# A minibinder for BioY

The target is the BioY protein from Eubacteriales.

Target sequence: MENKNLASSQLKINDIVQISLMAAITYIATAVINIPSGVIIKGVVHLGDSMVFLAAILLGKKKGFLSAAIGMCIFDLFSPYAIWAPFTFVIKGVMAYIAATIAYRKDYDGNNIFNNVFAFILGGIWMIGAYYLAGAMIMHFVTKIAFAQAFVLSAAEIPGNIAQVVAGMALALPLGKVLKKANVVKK

Starting binder: MMDIITIIILILAYKALDFYDEDDEDDEKIIPILRELLIILTPLVIARIRRRRRRRRRRRRRRRR

Structure prediction before any mutation:
Amino acid sequence: MENKNLASSQLKINDIVQISLMAAITYIATAVINIPSGVIIKGVVHLGDSMVFLAAILLGKKKGFLSAAIGMCIFDLFSPYAIWAPFTFVIKGVMAYIAATIAYRKDYDGNNIFNNVFAFILGGIWMIGAYYLAGAMIMHFVTKIAFAQAFVLSAAEIPGNIAQVVAGMALALPLGKVLKKANVVKK
Amino acid sequence: MMDIITIIILILAYKALDFYDEDDEDDEKIIPILRELLIILTPLVIARIRRRRRRRRRRRRRRRR
């Protein structure tokens, strides 16, 4: 049937449902499990990064990107952290994309826990670096702090972001393993 | 405000499940897994709203003194 061939190259209704559900799950997990913290601009240490990593290994790089970007961006928009929302869309989306790309490399298919650790570490390094740069840019252009001081002060956010990545991995790795196993069985 | 938005997003997520097409089996069955995650998160949302309501009442009582 001609429609089946077209569906193989385009977003299907189930793909849209997957993106929407995962984005909602990402938002809800971030909103429910968080600890307010921040040195420069009020930030949050939350478990939303576990859902970003899960989106990557469950949905893959494209759907994972959209799920993470939308969910985390919406969270920031309706929080005291709204200034971060456009940065979060890009940073968290790319974080999921990096993690998924590495998690699905070769024949791993997101099922190898050691490769998933590597994938999540690289996604985490991206997030830490990207938020460091974004924080420095916000301090320079919004708060009018000199470039050198902005980069020094933005470094204060790195320990919190490391904690966020570590907490996210601690939940996402075992939960992802269980969920990938369950998906294989239910097939 | 955040509590209200969280509830709205939770409701919208459950409504999105109405569009799940079980006959389309080209992909892995990810949507049932996501539904289970959403069900797990539901009581956590309720518990958080209850904790925030209790914290507001305690702060208002102390300030009225």

Every structure and binding outcome here comes from a prediction model, not from measurement.

## Two helices and the loop between them

We begin with A13W+R48M, which comes out far behind the starting design in the prediction. The binder's A13 only grazes target L21 and A24, while its R48 rests against target A31 and V32 and hydrogen-bonds to the A31 backbone. Methionine cannot make that bond, and tryptophan may be too bulky. The model cannot place this candidate reliably, so both explanations remain guesses.

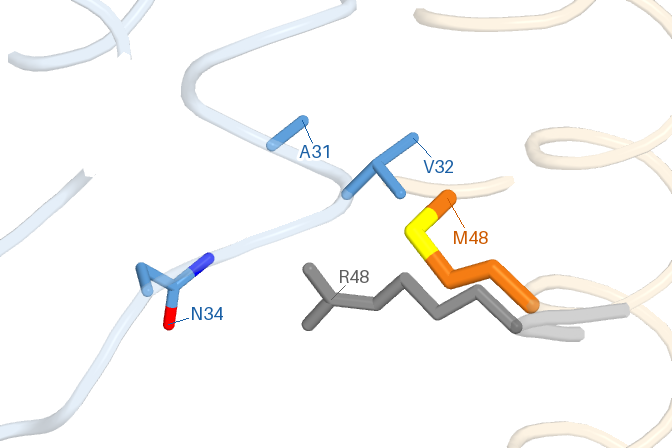
R48M beside target A31, V32 and N34, with the old side chain gray, the new one orange and target residues blue. Each close-up shows one of several predicted models, with close polar atoms joined by dashes; the discussion ignores those that don't recur across predictions.

D26E+I31A is expected to hurt. The binder's D26 forms a salt bridge with target K12, and its I31 lies against target N14, V17 and Q18. Neither replacement keeps a lasting contact: glutamate retains the charge but changes its reach, and alanine is probably too short. New contacts from binder A16 and Y20 apparently do not compensate.

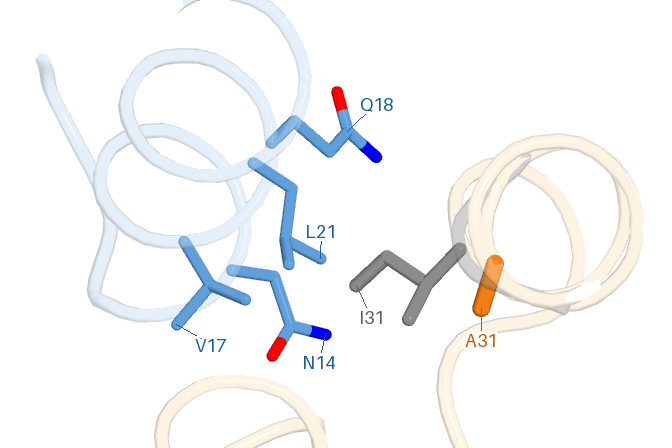
I31A near target N14, V17, Q18 and L21.

With I5P+F19Y, the candidate comes out ahead in the prediction and becomes the parent, the design we build on. Binder position 5 keeps target F78 but gives up Y27, which binder T6 picks up. The tyrosine meets target I13 just as phenylalanine did. Proline is often tolerated near the start of a helix, but these contacts do not explain the gain or tell us which swap provides it.

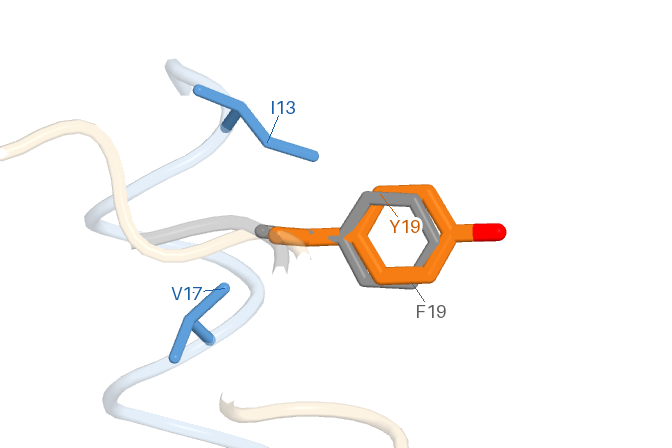
F19Y alongside target I13 and V17.

D27E+L38P is much less likely to bind, by the model, which finds no dependable placement for it. In the parent, D27 has no lasting hold on the target, and L38 only brushes target L21, I25 and I28. I suspect the fold, since proline well inside helix 2 removes a backbone hydrogen bond and may kink it.

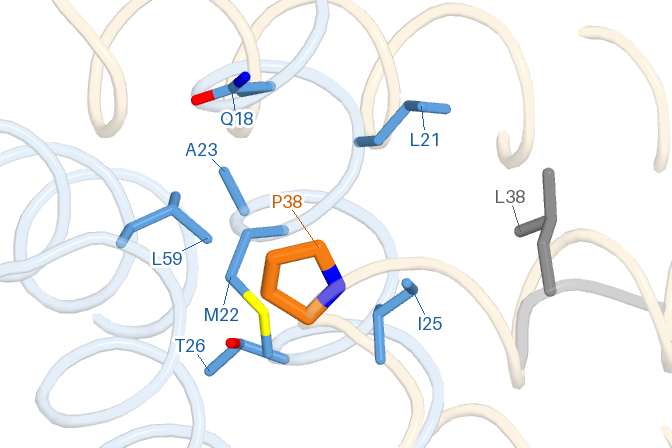
L38P laid onto the parent's pose, near target L21, M22 and I25.

Next is L17F+Y19L, which falls far behind in the prediction. The binder's new phenylalanine still meets target L21, but leucine at 19 only skims target I13, where the aromatic ring sat firmly. Binder I31 also loses target N14 and V17, and binder K29 its backbone hydrogen bond to target N183. The region around the loop seems to loosen.

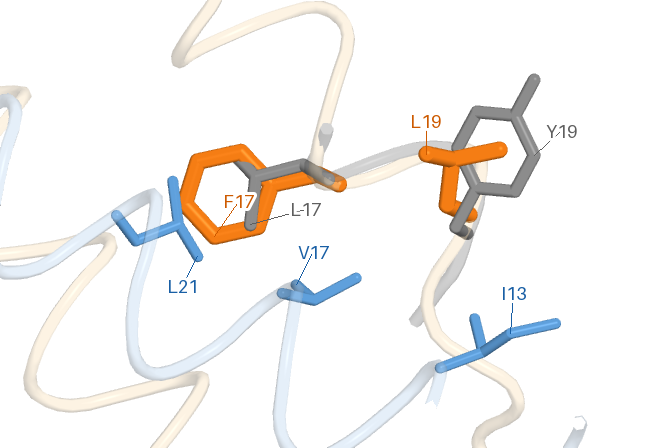
L17F+Y19L with target I13, V17 and L21.

L37D+V45T is expected to hurt badly, and yields no trustworthy complex. The parent's L37 lies against target I25, while its V45 makes glancing contact with target I28 and V32. Both swaps put polar groups toward a greasy surface. Burying aspartate's charge is plausibly the greater cost.

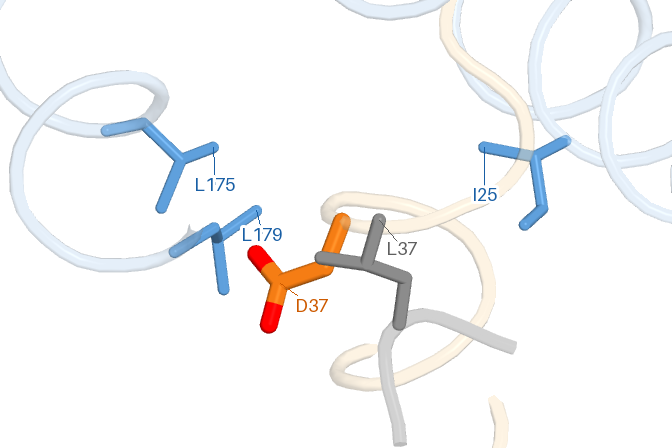
L37D overlaid on the parent's pose, by target I25, L175 and L179.

## Helix 1 and the loop residues opposite N14 and N183

The model rates P5M+E28L less likely to bind than the parent. Methionine keeps proline's contact with target F78, and leucine settles against target N183, which the glutamate only brushed. Binder D26 even regains its salt bridge to target K12. The contacts leave this decline unexplained.

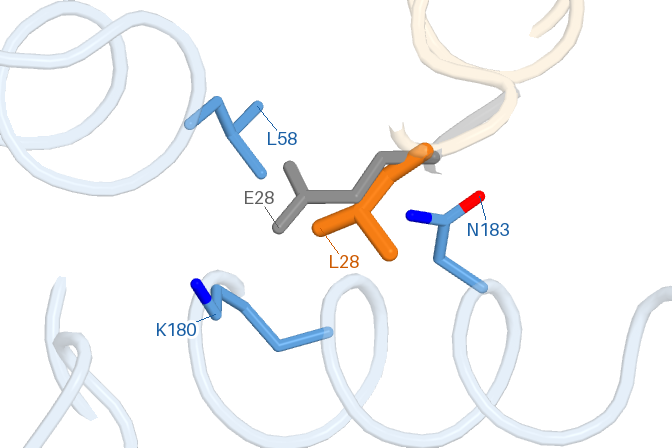
E28L near target L58, K180 and N183.

T6M+D27W lands far behind in the prediction. Binder position 6 shifts from target Y27 to I28, A31 and V32, and the tryptophan reaches target N14 from a previously unengaged loop position. Meanwhile, binder D21 and K29 lose their backbone hydrogen bonds to target N14 and N183, respectively. The added bulk may displace the loop.

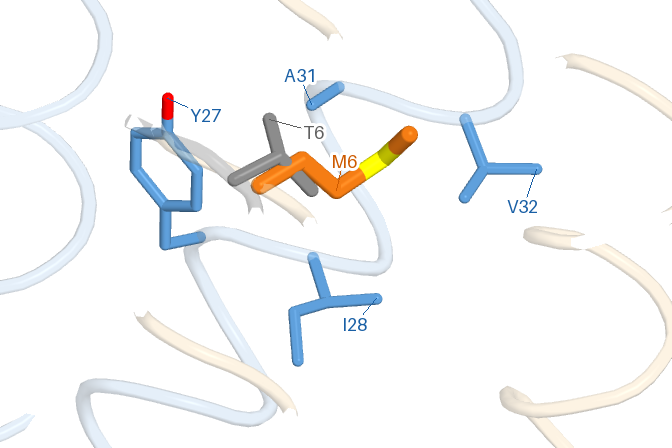
T6M among target Y27, I28, A31 and V32.

I9V+L17F is expected to hurt. Valine touches the same target residues as isoleucine, A24, Y27 and I28, though it may fill the space less well. Phenylalanine again meets target L21, and binder I30 loses target Q18. Both candidates carrying L17F trail, but neither tests it alone.

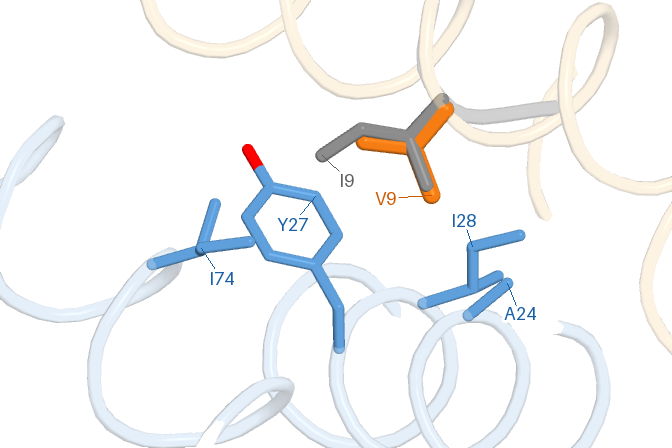
I9V facing target A24, Y27, I28 and I74.

For A13E+E28D, binding looks far less likely, by the model. Unlike the small alanine, glutamate at 13 presses against target S20, L21 and A24, hydrogen-bonding to S20 and the L21 backbone. But binder I9 loses target I28, and the shortened side chain at binder position 28 slips off target N183. Hydrogen bonds may not repay the cost of a charge in this largely nonpolar spot.

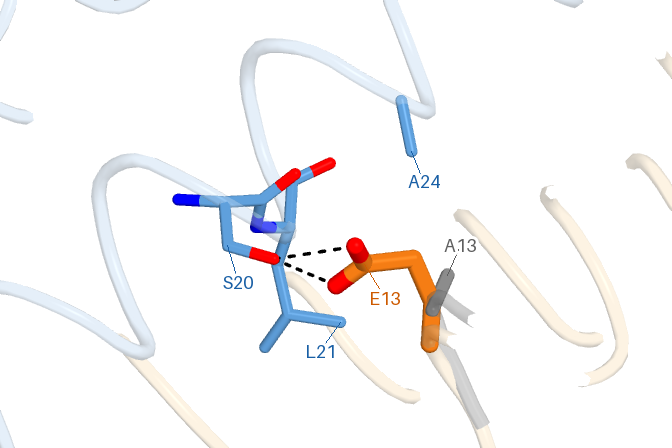
A13E beside target S20, L21 and A24.

T6P+L37I also comes out behind in the prediction. Isoleucine preserves leucine's contact with target I25. Binder position 6, however, moves from target Y27 to V32, and binder I4 takes over target F78 from P5. Consecutive prolines may be reshaping the start of helix 1.

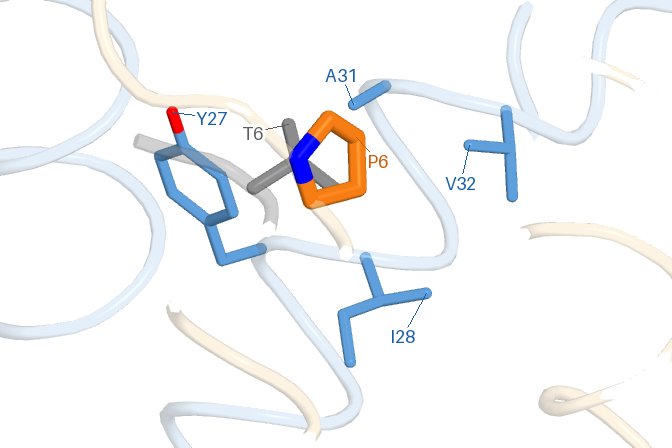
T6P near target Y27, I28, A31 and V32.

## The starts of the two helices

D21H+I30S is expected to hurt. Histidine keeps the hydrogen bond to target N14, as a backbone interaction can. Serine trades isoleucine's contacts with target Q18 and L59 for a hydrogen bond to the target's L58 backbone, and binder K29 loses its bond to target N183. Nonpolar bulk may serve position 30 better.

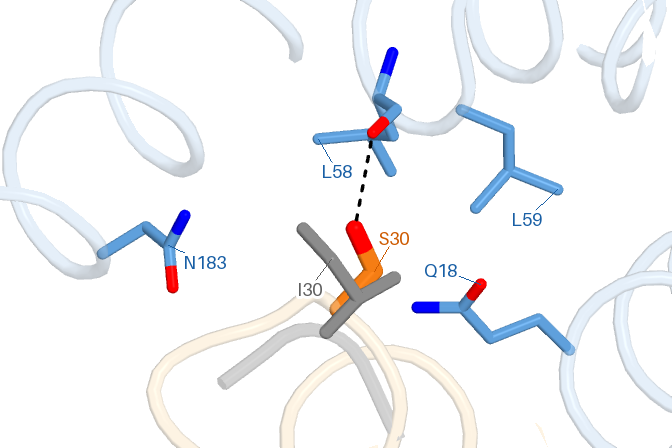
I30S with target Q18, L58, L59 and N183.

I9A+L34N drops far behind in the prediction, with no reliable binding arrangement. The parent's I9 covers target A24, Y27 and I28, and its L34 nestles among target Q18, L21, M22 and I25. Shrinking one and making the other polar probably weakens a hydrophobic anchor on each helix.

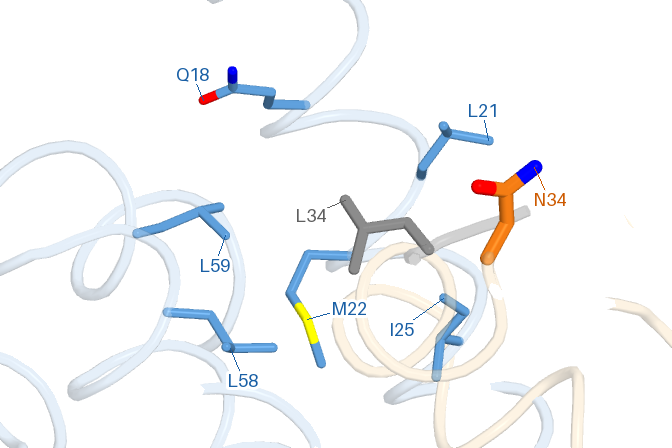
L34N superimposed on the parent's pose, among target Q18, L21, M22 and I25.

M1D+M2H is more likely to bind, by the model, and becomes the new parent. Where M2 touches target F78, histidine reaches F75 and S79 as well. Binder position 1, previously free, now brushes F78, and binder T6 moves from target Y27 back to I28. The histidine ring may suit this aromatic patch, and aspartate can stabilize a helix's N-terminal end, though we cannot separate their contributions.

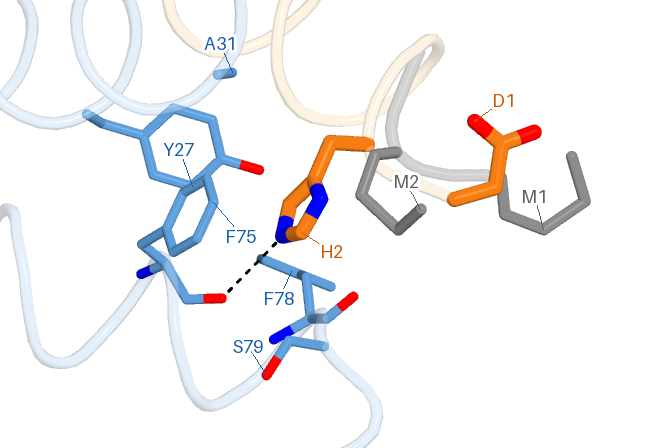
M1D+M2H near target Y27, F75, F78 and S79.

D21E+I33P is expected to hurt considerably. The binder's position 21 loses its backbone hydrogen bond to target N14, and proline at 33 keeps target L179 but lets go of N183. Binder Y19 and I31 lose contacts too. Since histidine at 21 kept that bond, aspartate is not required for it, and the proline may be disturbing the whole turn.

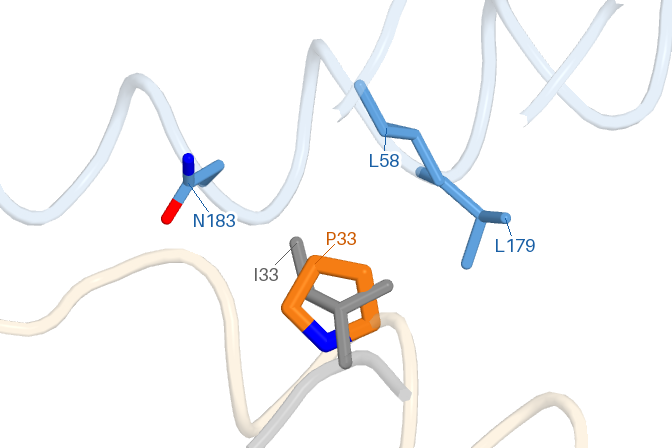
I33P by target L58, L179 and N183.

## The flanks of the interface

A16V+D18E comes out behind in the prediction. Alanine at 16 only grazes target V17 and S20, whereas valine sits firmly against V17 and L21. Binder position 18 stays unengaged. Yet binder Y19 loses target I13, and the loop's backbone bonds to target N14 and N183 disappear. The larger side chain may nudge the helix away.

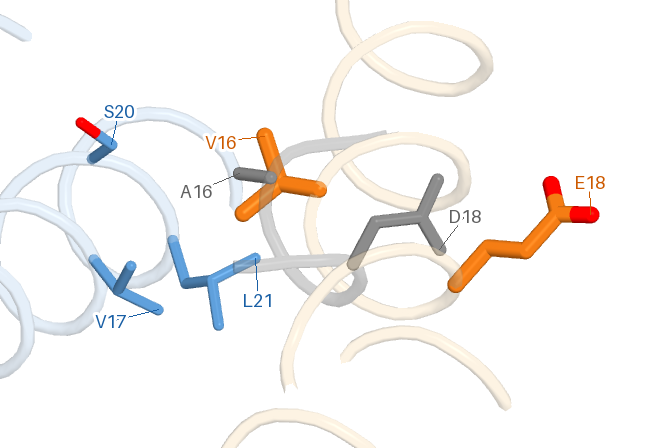
A16V+D18E with target V17, S20 and L21.

Y20V+R48K finishes about level in the prediction, so we keep the parent. Valine only skims target N14 and V17, where tyrosine leaned on N14. Lysine preserves arginine's contact with target V32 and hydrogen-bonds to the target's A31 backbone instead of N34. Both positions may have some latitude, unless the effects cancel.

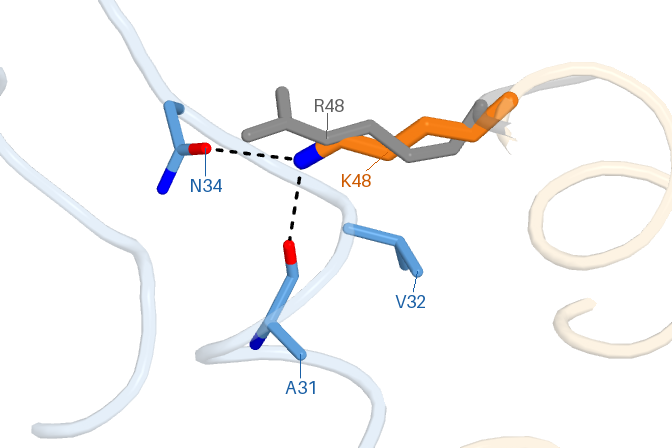
R48K beside target A31, V32 and N34.

## The interface as a whole

The best design carries M1D+M2H+I5P+F19Y. It comes out far ahead of the start in the prediction, with a confidently modelled interface.

Final binder: DHDIPTIIILILAYKALDYYDEDDEDDEKIIPILRELLIILTPLVIARIRRRRRRRRRRRRRRRR

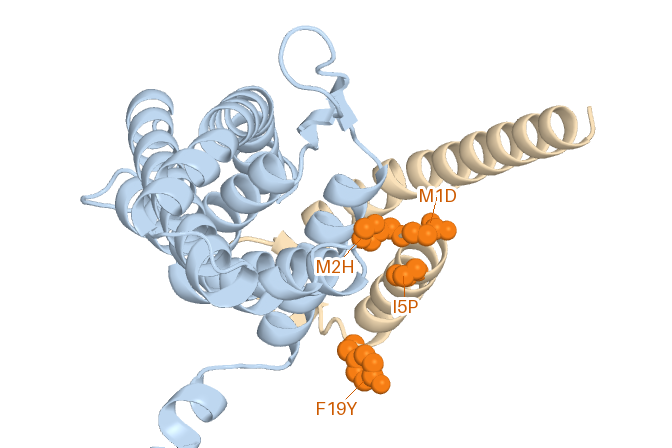
The final complex, with the target pale blue, the binder pale orange and side chains that differ from the start shown as orange spheres.

So what does BioY want? The predictions favor a hydrophobic face, with binder I9, L10, L17, L34, L37 and L41 covering the target stretch from L21 to A29. They favor keeping isoleucines at binder positions 30, 31 and 33, and a loop whose backbone can bond to target N14 and N183.

At the edges, the favored binder has H2 and P5 at the target's F75 and F78 patch, an aromatic residue at 19 against target I13, and arginine or lysine at 48 near target V32. Positions 13 and 16 seem best kept small.

Because the swaps come in pairs, these preferences are inferences. The predictions argue against charged or polar groups on the hydrophobic face, prolines within helix 2, and extra bulk that gains local contacts at the expense of the loop's hydrogen bonds.